# Reading the interface between a minibinder and a DUF218 protein

The target is a DUF218 domain-containing protein from Planktothrix, possibly just one domain of it: MVSHIVVTEGLVFRENFAQNYFLSNYFEEVLKQVLKQVSENEKVYISPGNCFECPESEEQYAAKYLLKHRPELQIFVPENVKDRPYLDTFDNARLLRKWLEQQEQWPLEEVILYCNKPHALRSQLMFKLCGYKVQKVMTSYPELANRTMPLRLVFYHYLPAHLLYEWGALIYNLIRFYKSKNKFKN

The starting design is a 65-residue minibinder: SNLTDETVEGAKTEDELDEFMSRLFYDFHEAQMRAENDRGGSIEEVRRLFILINIALIRYIIASQ

This is the structural model for those sequences.
Amino acid sequence: MVSHIVVTEGLVFRENFAQNYFLSNYFEEVLKQVLKQVSENEKVYISPGNCFECPESEEQYAAKYLLKHRPELQIFVPENVKDRPYLDTFDNARLLRKWLEQQEQWPLEEVILYCNKPHALRSQLMFKLCGYKVQKVMTSYPELANRTMPLRLVFYHYLPAHLLYEWGALIYNLIRFYKSKNKFKN
Amino acid sequence: SNLTDETVEGAKTEDELDEFMSRLFYDFHEAQMRAENDRGGSIEEVRRLFILINIALIRYIIASQ
């Protein structure tokens, strides 16, 4: 039976927590795809993510969102595995595996990854390098019309700058993986 | 505490650079969230952190050889 893995995406930082909008539009679109694709008998794992200044972590907000819309889903949120102040995609794959090993659930059968389209290459590669049998990557991306952004912030969302960021992050993750590769012998 | 361009020059070992990279990525994403929401953020801070990430990455690559 295939397992579903949510690659955690960004939160939206709100100064007024009374609004309680901590999932980014990018992350919401990923979670909507999960709601659409997962059968009730299939397991959903949410990779460990960041918290930043939010009261809860990316994976905690994601789990609440999924359960609010489909309370029958089997959602697994790793606990007590985080070992760095910032968790990147290598950490998402590495720490989820560490938790699965502690639960005596590793290895998983085939997995389906859920992430944003620009993030797909780095996510797929890092999970494969960490020993996951990635069957498919389901990508999501919010419509530009649903995103309001001041023109001065276009730098990061401008495609060449975003691509440069993803390539740099990929190189960094690859180096981190190769420094630790003895831990991922099958 | 935040690091400056001068402190990038001060990180000497692969492990120090890795810790520095982790903090830079954290600060970059946080600054981007603030600037994107137009709430006390600065595009100059986002741009500065993006540049620092790339400089630190080059040093990290060299140190990892």

The target site combines a helical surface carrying L164, Y165, I171, Y172 and I175 with nearby aromatics F13, F52 and Y86 and charged residues such as E53, R84 and R176. The binder meets it with helices 2 and 3.

Every structure and binding outcome here is predicted, and none is measured. Each variant mutates the working design, meaning the best binder so far, and is compared with it.

## Helix 2 and the target's aromatic surface

Q: Is binding enhanced by E to P at position 36 with Y to W at position 60?

A: No, predicted binding is essentially unaltered, so the start remains the working design. Binder position 36 trades target L153 for V12, while W60 keeps target I175 but loses Y172. Elsewhere, new packing may offset lost salt bridges to target K179 and E53.

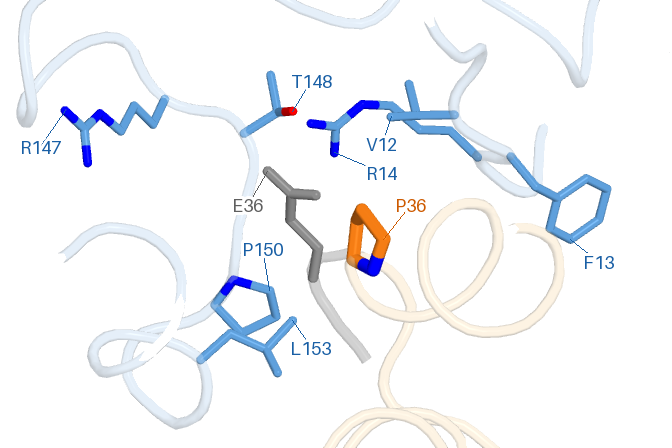
E to P at position 36, with the old side chain gray, the new one orange, and target residues including V12 and L153 blue. Dashes in these pictures mark polar contacts in a single prediction; a bond that most other predictions lack is treated as absent in the text.

Q: Would F to K at position 25 give me a better binder?

A: No, a worse one is predicted. Binder F25 nestles among target Y86, Y165 and Y172, and the lysine variant cannot be placed reliably. Swapping a ring for a charge probably costs aromatic packing in this design.

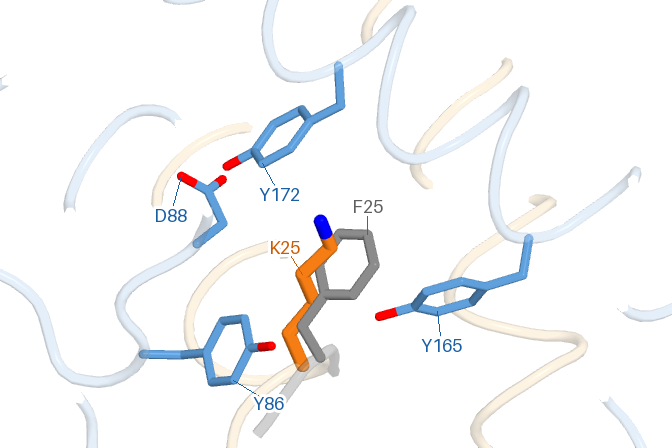
F to K at position 25, near target Y86, Y165 and Y172.

Q: Is F in place of M at position 21 enhancing, neutral or detrimental for affinity?

A: Detrimental, by prediction. Binder M21 rests against target Y172. The variant's pose is uncertain, but a rigid ring may fit there less easily than flexible methionine.

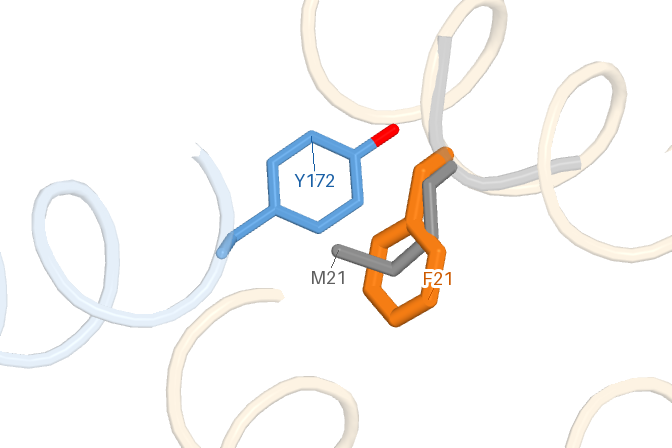
M to F at position 21, beside target Y172.

Q: What happens to complex formation with M to W at position 21 and S to D at position 22?

A: It is predicted to be disfavoured, and no dependable pose emerges. Tryptophan may crowd target Y172, though the new charge at binder position 22, where serine only grazes target R84, Y86 and Y172, could also contribute.

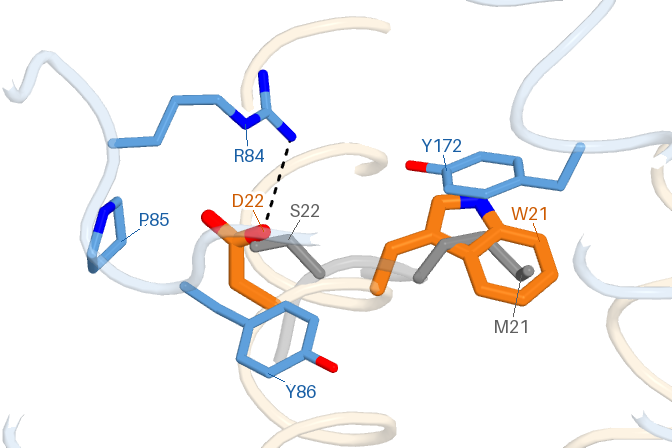
M to W at position 21 and S to D at position 22, near target R84, Y86 and Y172.

Q: Compared with the working design, does F to Q at position 25 improve binding?

A: No, modelled binding declines. Binder Q25 keeps target Y86 and hydrogen bonds to Y165, but gives up packing against Y165 and Y172. Other contacts shift both ways, and the gains apparently fall short of replacing the ring.

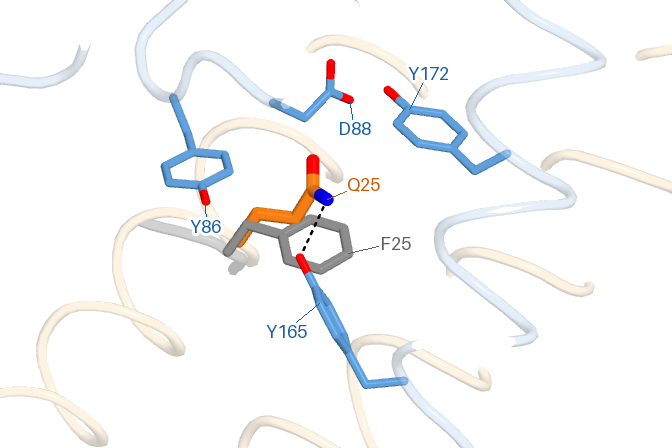
F to Q at position 25, near target Y86, Y165 and Y172.

Q: Is M to P at position 33 expected to increase affinity?

A: No, a decrease is expected. Binder M33 lies against target L11 and V12, and the variant has no clear placement. Proline lacks both methionine's reach and a backbone NH, so it may lose that packing and distort helix 2.

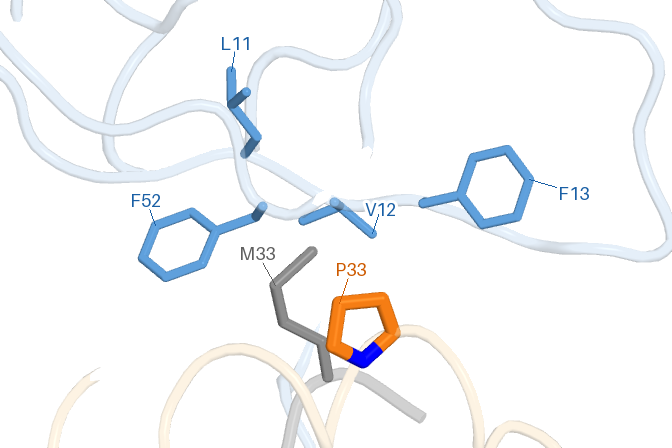
M to P at position 33, near target L11, V12 and F52.

## The end of helix 3 and the contacts along helix 2

Q: Is binding enhanced by R to V at position 34 with I to R at position 61?

A: No, predicted binding is greatly diminished. Binder R34 forms a salt bridge with target E53, and binder I61 sits on target I171 and I175. The new pose is unresolved, but removing a charge pair and pushing a charge onto a hydrophobic patch could both hurt.

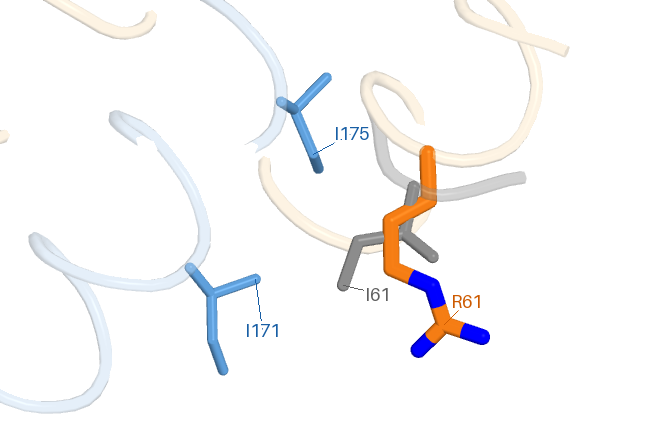
I to R at position 61, beside target I171 and I175.

Q: Would S to K at position 22 with Y to V at position 60 give me a better binder?

A: No, a far worse one is predicted, with no trustworthy pose. Lysine may be repelled by target R84, and valine is probably too short to cover target Y172 and I175 as binder Y60 does. Their effects cannot be separated.

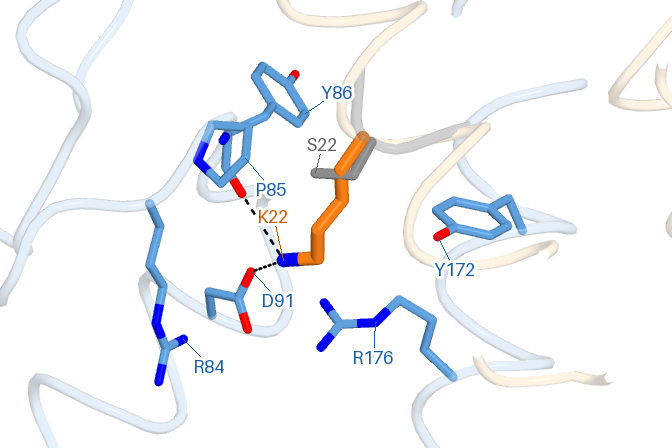
S to K at position 22, near target R84, Y86 and R176.

Q: How would you classify the effect on affinity of F to V at position 25 with E to R at position 36?

A: Detrimental in the prediction, which leaves the binding geometry unsettled. Valine offers the target's tyrosines less surface than phenylalanine, and arginine reverses the charge where binder E36 meets target L153. Either could be responsible.

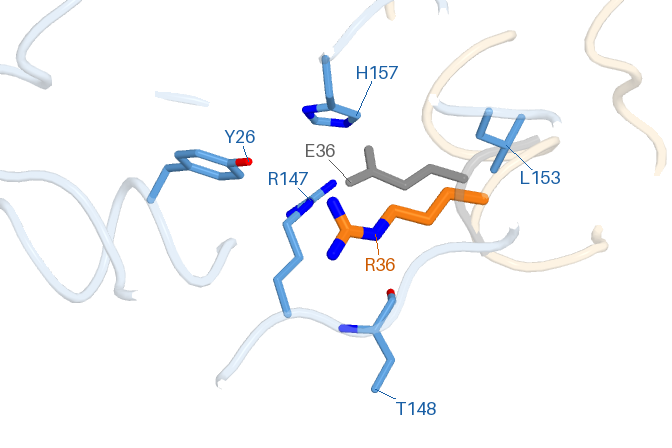
E to R at position 36, laid onto the earlier design's pose, near target L153 and H157.

Q: What do M to E at position 21 and I to S at position 61 do to complex formation?

A: They are predicted to disfavour it. Binder M21 covers target Y172, and binder I61 covers target I171 and I175. The new contacts are uncertain, but polar replacements plausibly suit these hydrophobic surfaces poorly.

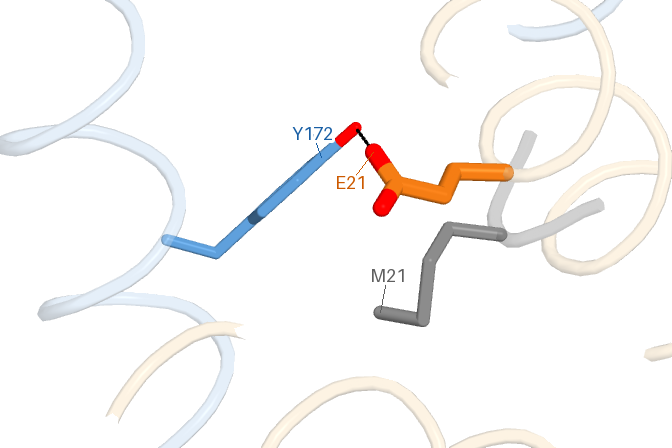
M to E at position 21, beside target Y172.

Q: Does D to W at position 18 improve binding over the working design?

A: No, computed binding declines sharply, and no convincing pose remains. Binder D18 forms salt bridges with target R84 and R176 and a hydrogen bond with Y172. Bulky, uncharged tryptophan cannot reproduce that network, which suggests the aspartate is an anchor.

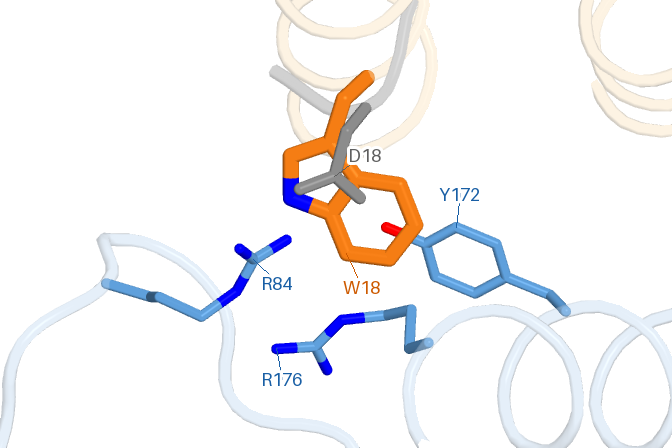
D to W at position 18, laid onto the earlier design's pose, near target R84, Y172 and R176.

## Helix 3 against the target's helices

Q: Is I to L at position 43 expected to increase affinity?

A: No change is expected, and the start is still the working design. Binder I43 touches target R152 and L153, whereas leucine keeps only R152. Binder H29 also loses its packing with target Y165. The similar size and chemistry probably make the swap tolerable.

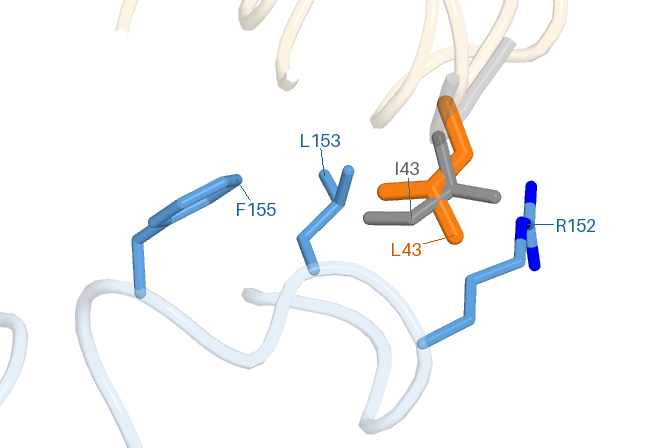
I to L at position 43, near target R152, L153 and F155.

Q: Is binding enhanced by N to H at position 54?

A: Yes, predicted binding is enhanced, and H54 joins the working design. Asparagine just brushes target L164, while histidine lightly reaches Y165 and G168 too. Binder F25 gains packing with target A169, and binder L57 with target I171, so the benefit may come from a snugger fit nearby.

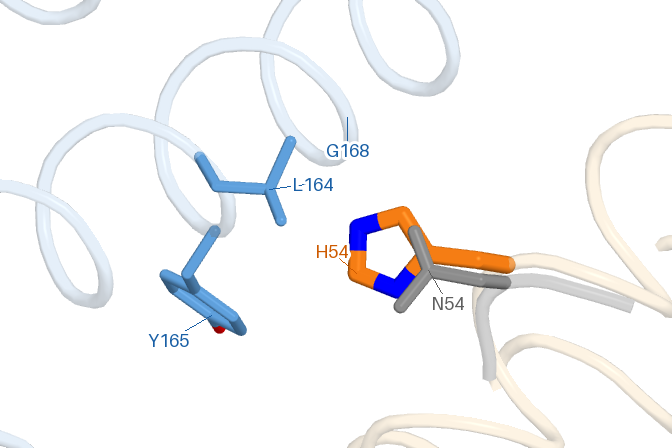
N to H at position 54, near target L164, Y165 and G168.

## Helices 1 and 2 and the target's loops

Q: Would E to A at position 14 with F to K at position 25 give me a better binder?

A: Yes, a better one is predicted, and both mutations are carried forward. Binder A14 gives up a salt bridge to target K179, and binder K25 keeps target Y86 and Y172 but loses Y165 and A169. Among other shifts, binder S22 gains a hydrogen bond to the backbone of target Y86, while binder F50 and H54 settle against target A161 and Y165 respectively.

Those gains may outweigh the losses. Since K25 alone fares worse in the starting design, its effect may depend on H54 or A14, or the alanine may supply the benefit.

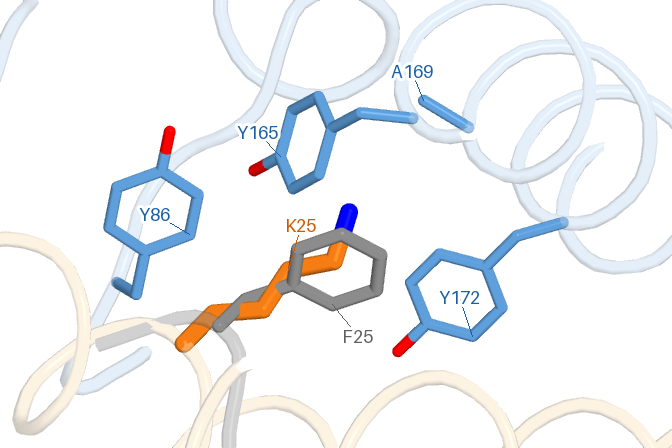
F to K at position 25, near target Y86, Y165, A169 and Y172.

Q: Are E to D at position 30 and N to L at position 37 together enhancing, neutral or detrimental?

A: Neutral for predicted affinity, so neither is kept. Binder D30 escapes the close approach of E30 to the like-charged target E53. Both new side chains lean on target F13, which binder N37 only skims. These apparent gains do not explain the flat result.

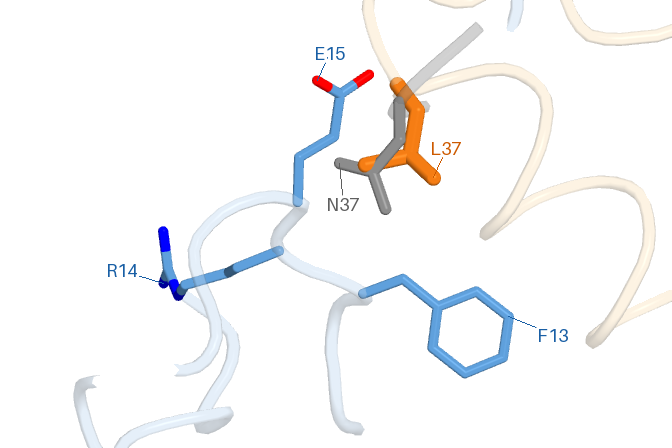
N to L at position 37, near target F13, R14 and E15.

Q: How does complex formation respond to D to L at position 5 with F to L at position 20?

A: It is predicted to be favoured, and both mutations enter the working design. Neither position contacts the target consistently, before or after. Binder S22 gains packing with target R84, while binder K25 and R47 lose target Y172 and F155 respectively. The contacts offer no clear explanation, though an effect on the binder's own fold is possible.

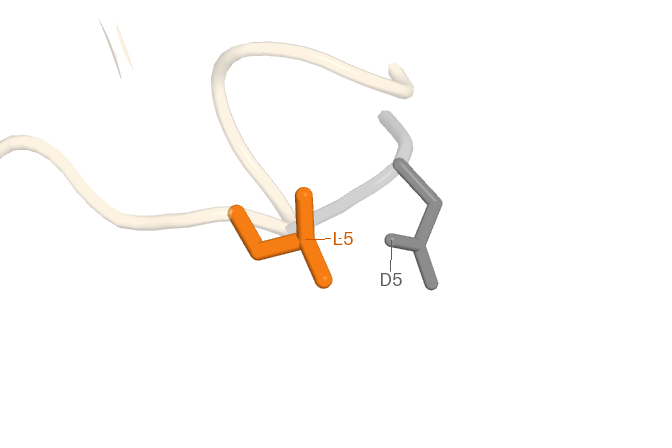
D to L at position 5, with the old binder laid onto the new pose and no target residue close enough to draw.

Q: Are S to N at position 22 and K to Q at position 25 expected to increase affinity?

A: No change is expected, so the working design keeps S22 and K25. Binder N22 retains serine's contacts and adds packing with target Y86, and binder Q25 reaches target Y172 as well as Y86. Other gains come with lost backbone hydrogen bonds involving binder D18 and Y26, so the changes may cancel.

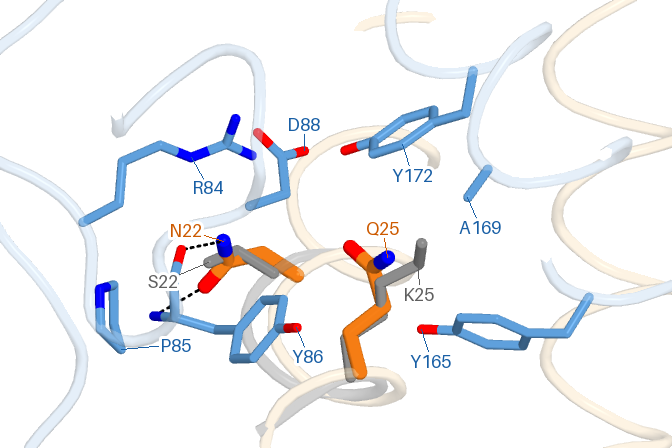
S to N at position 22 and K to Q at position 25, near target R84, Y86 and Y172.

## The whole interface

The best design overall is: SNLTLETVEGAKTADELDELMSRLKYDFHEAQMRAENDRGGSIEEVRRLFILIHIALIRYIIASQ

It carries D to L at position 5, E to A at position 14, F to L at position 20, F to K at position 25 and N to H at position 54. Its predicted binding is far better than the start's, and its interface is modelled with confidence.

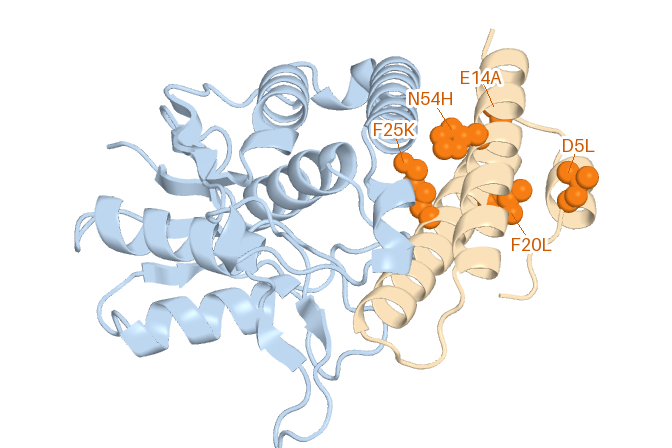
The final complex, with the target pale blue, the binder pale orange and side chains that differ from the start as orange spheres.

What does this target want? The predictions favor a small acidic residue at binder position 18, facing target R84 and R176, and flexible, hydrophobic methionine at 21 against target Y172. Along helix 3 they favor histidine over asparagine at 54, within a largely hydrophobic strip where binder F50, L57, Y60 and I61 cover the target from A161 to I175. Binder Y26, F28 and H29, never varied here, engage the target's aromatics, while binder R34 and D38 pair with target E53 and R152.

Binder position 25 appears to depend on context: phenylalanine beats lysine and glutamine at the start, yet the best design has lysine against target Y86. Position 43 accepts either isoleucine or leucine.

The predictions argue against tryptophan at binder position 18, an aromatic ring at 21 and proline at 33. More tentatively, because the evidence comes from paired mutations, they also disfavor a charge at 21 or 22, valine at 25, 34 or 60, arginine at 36, and a polar or charged side chain at 61.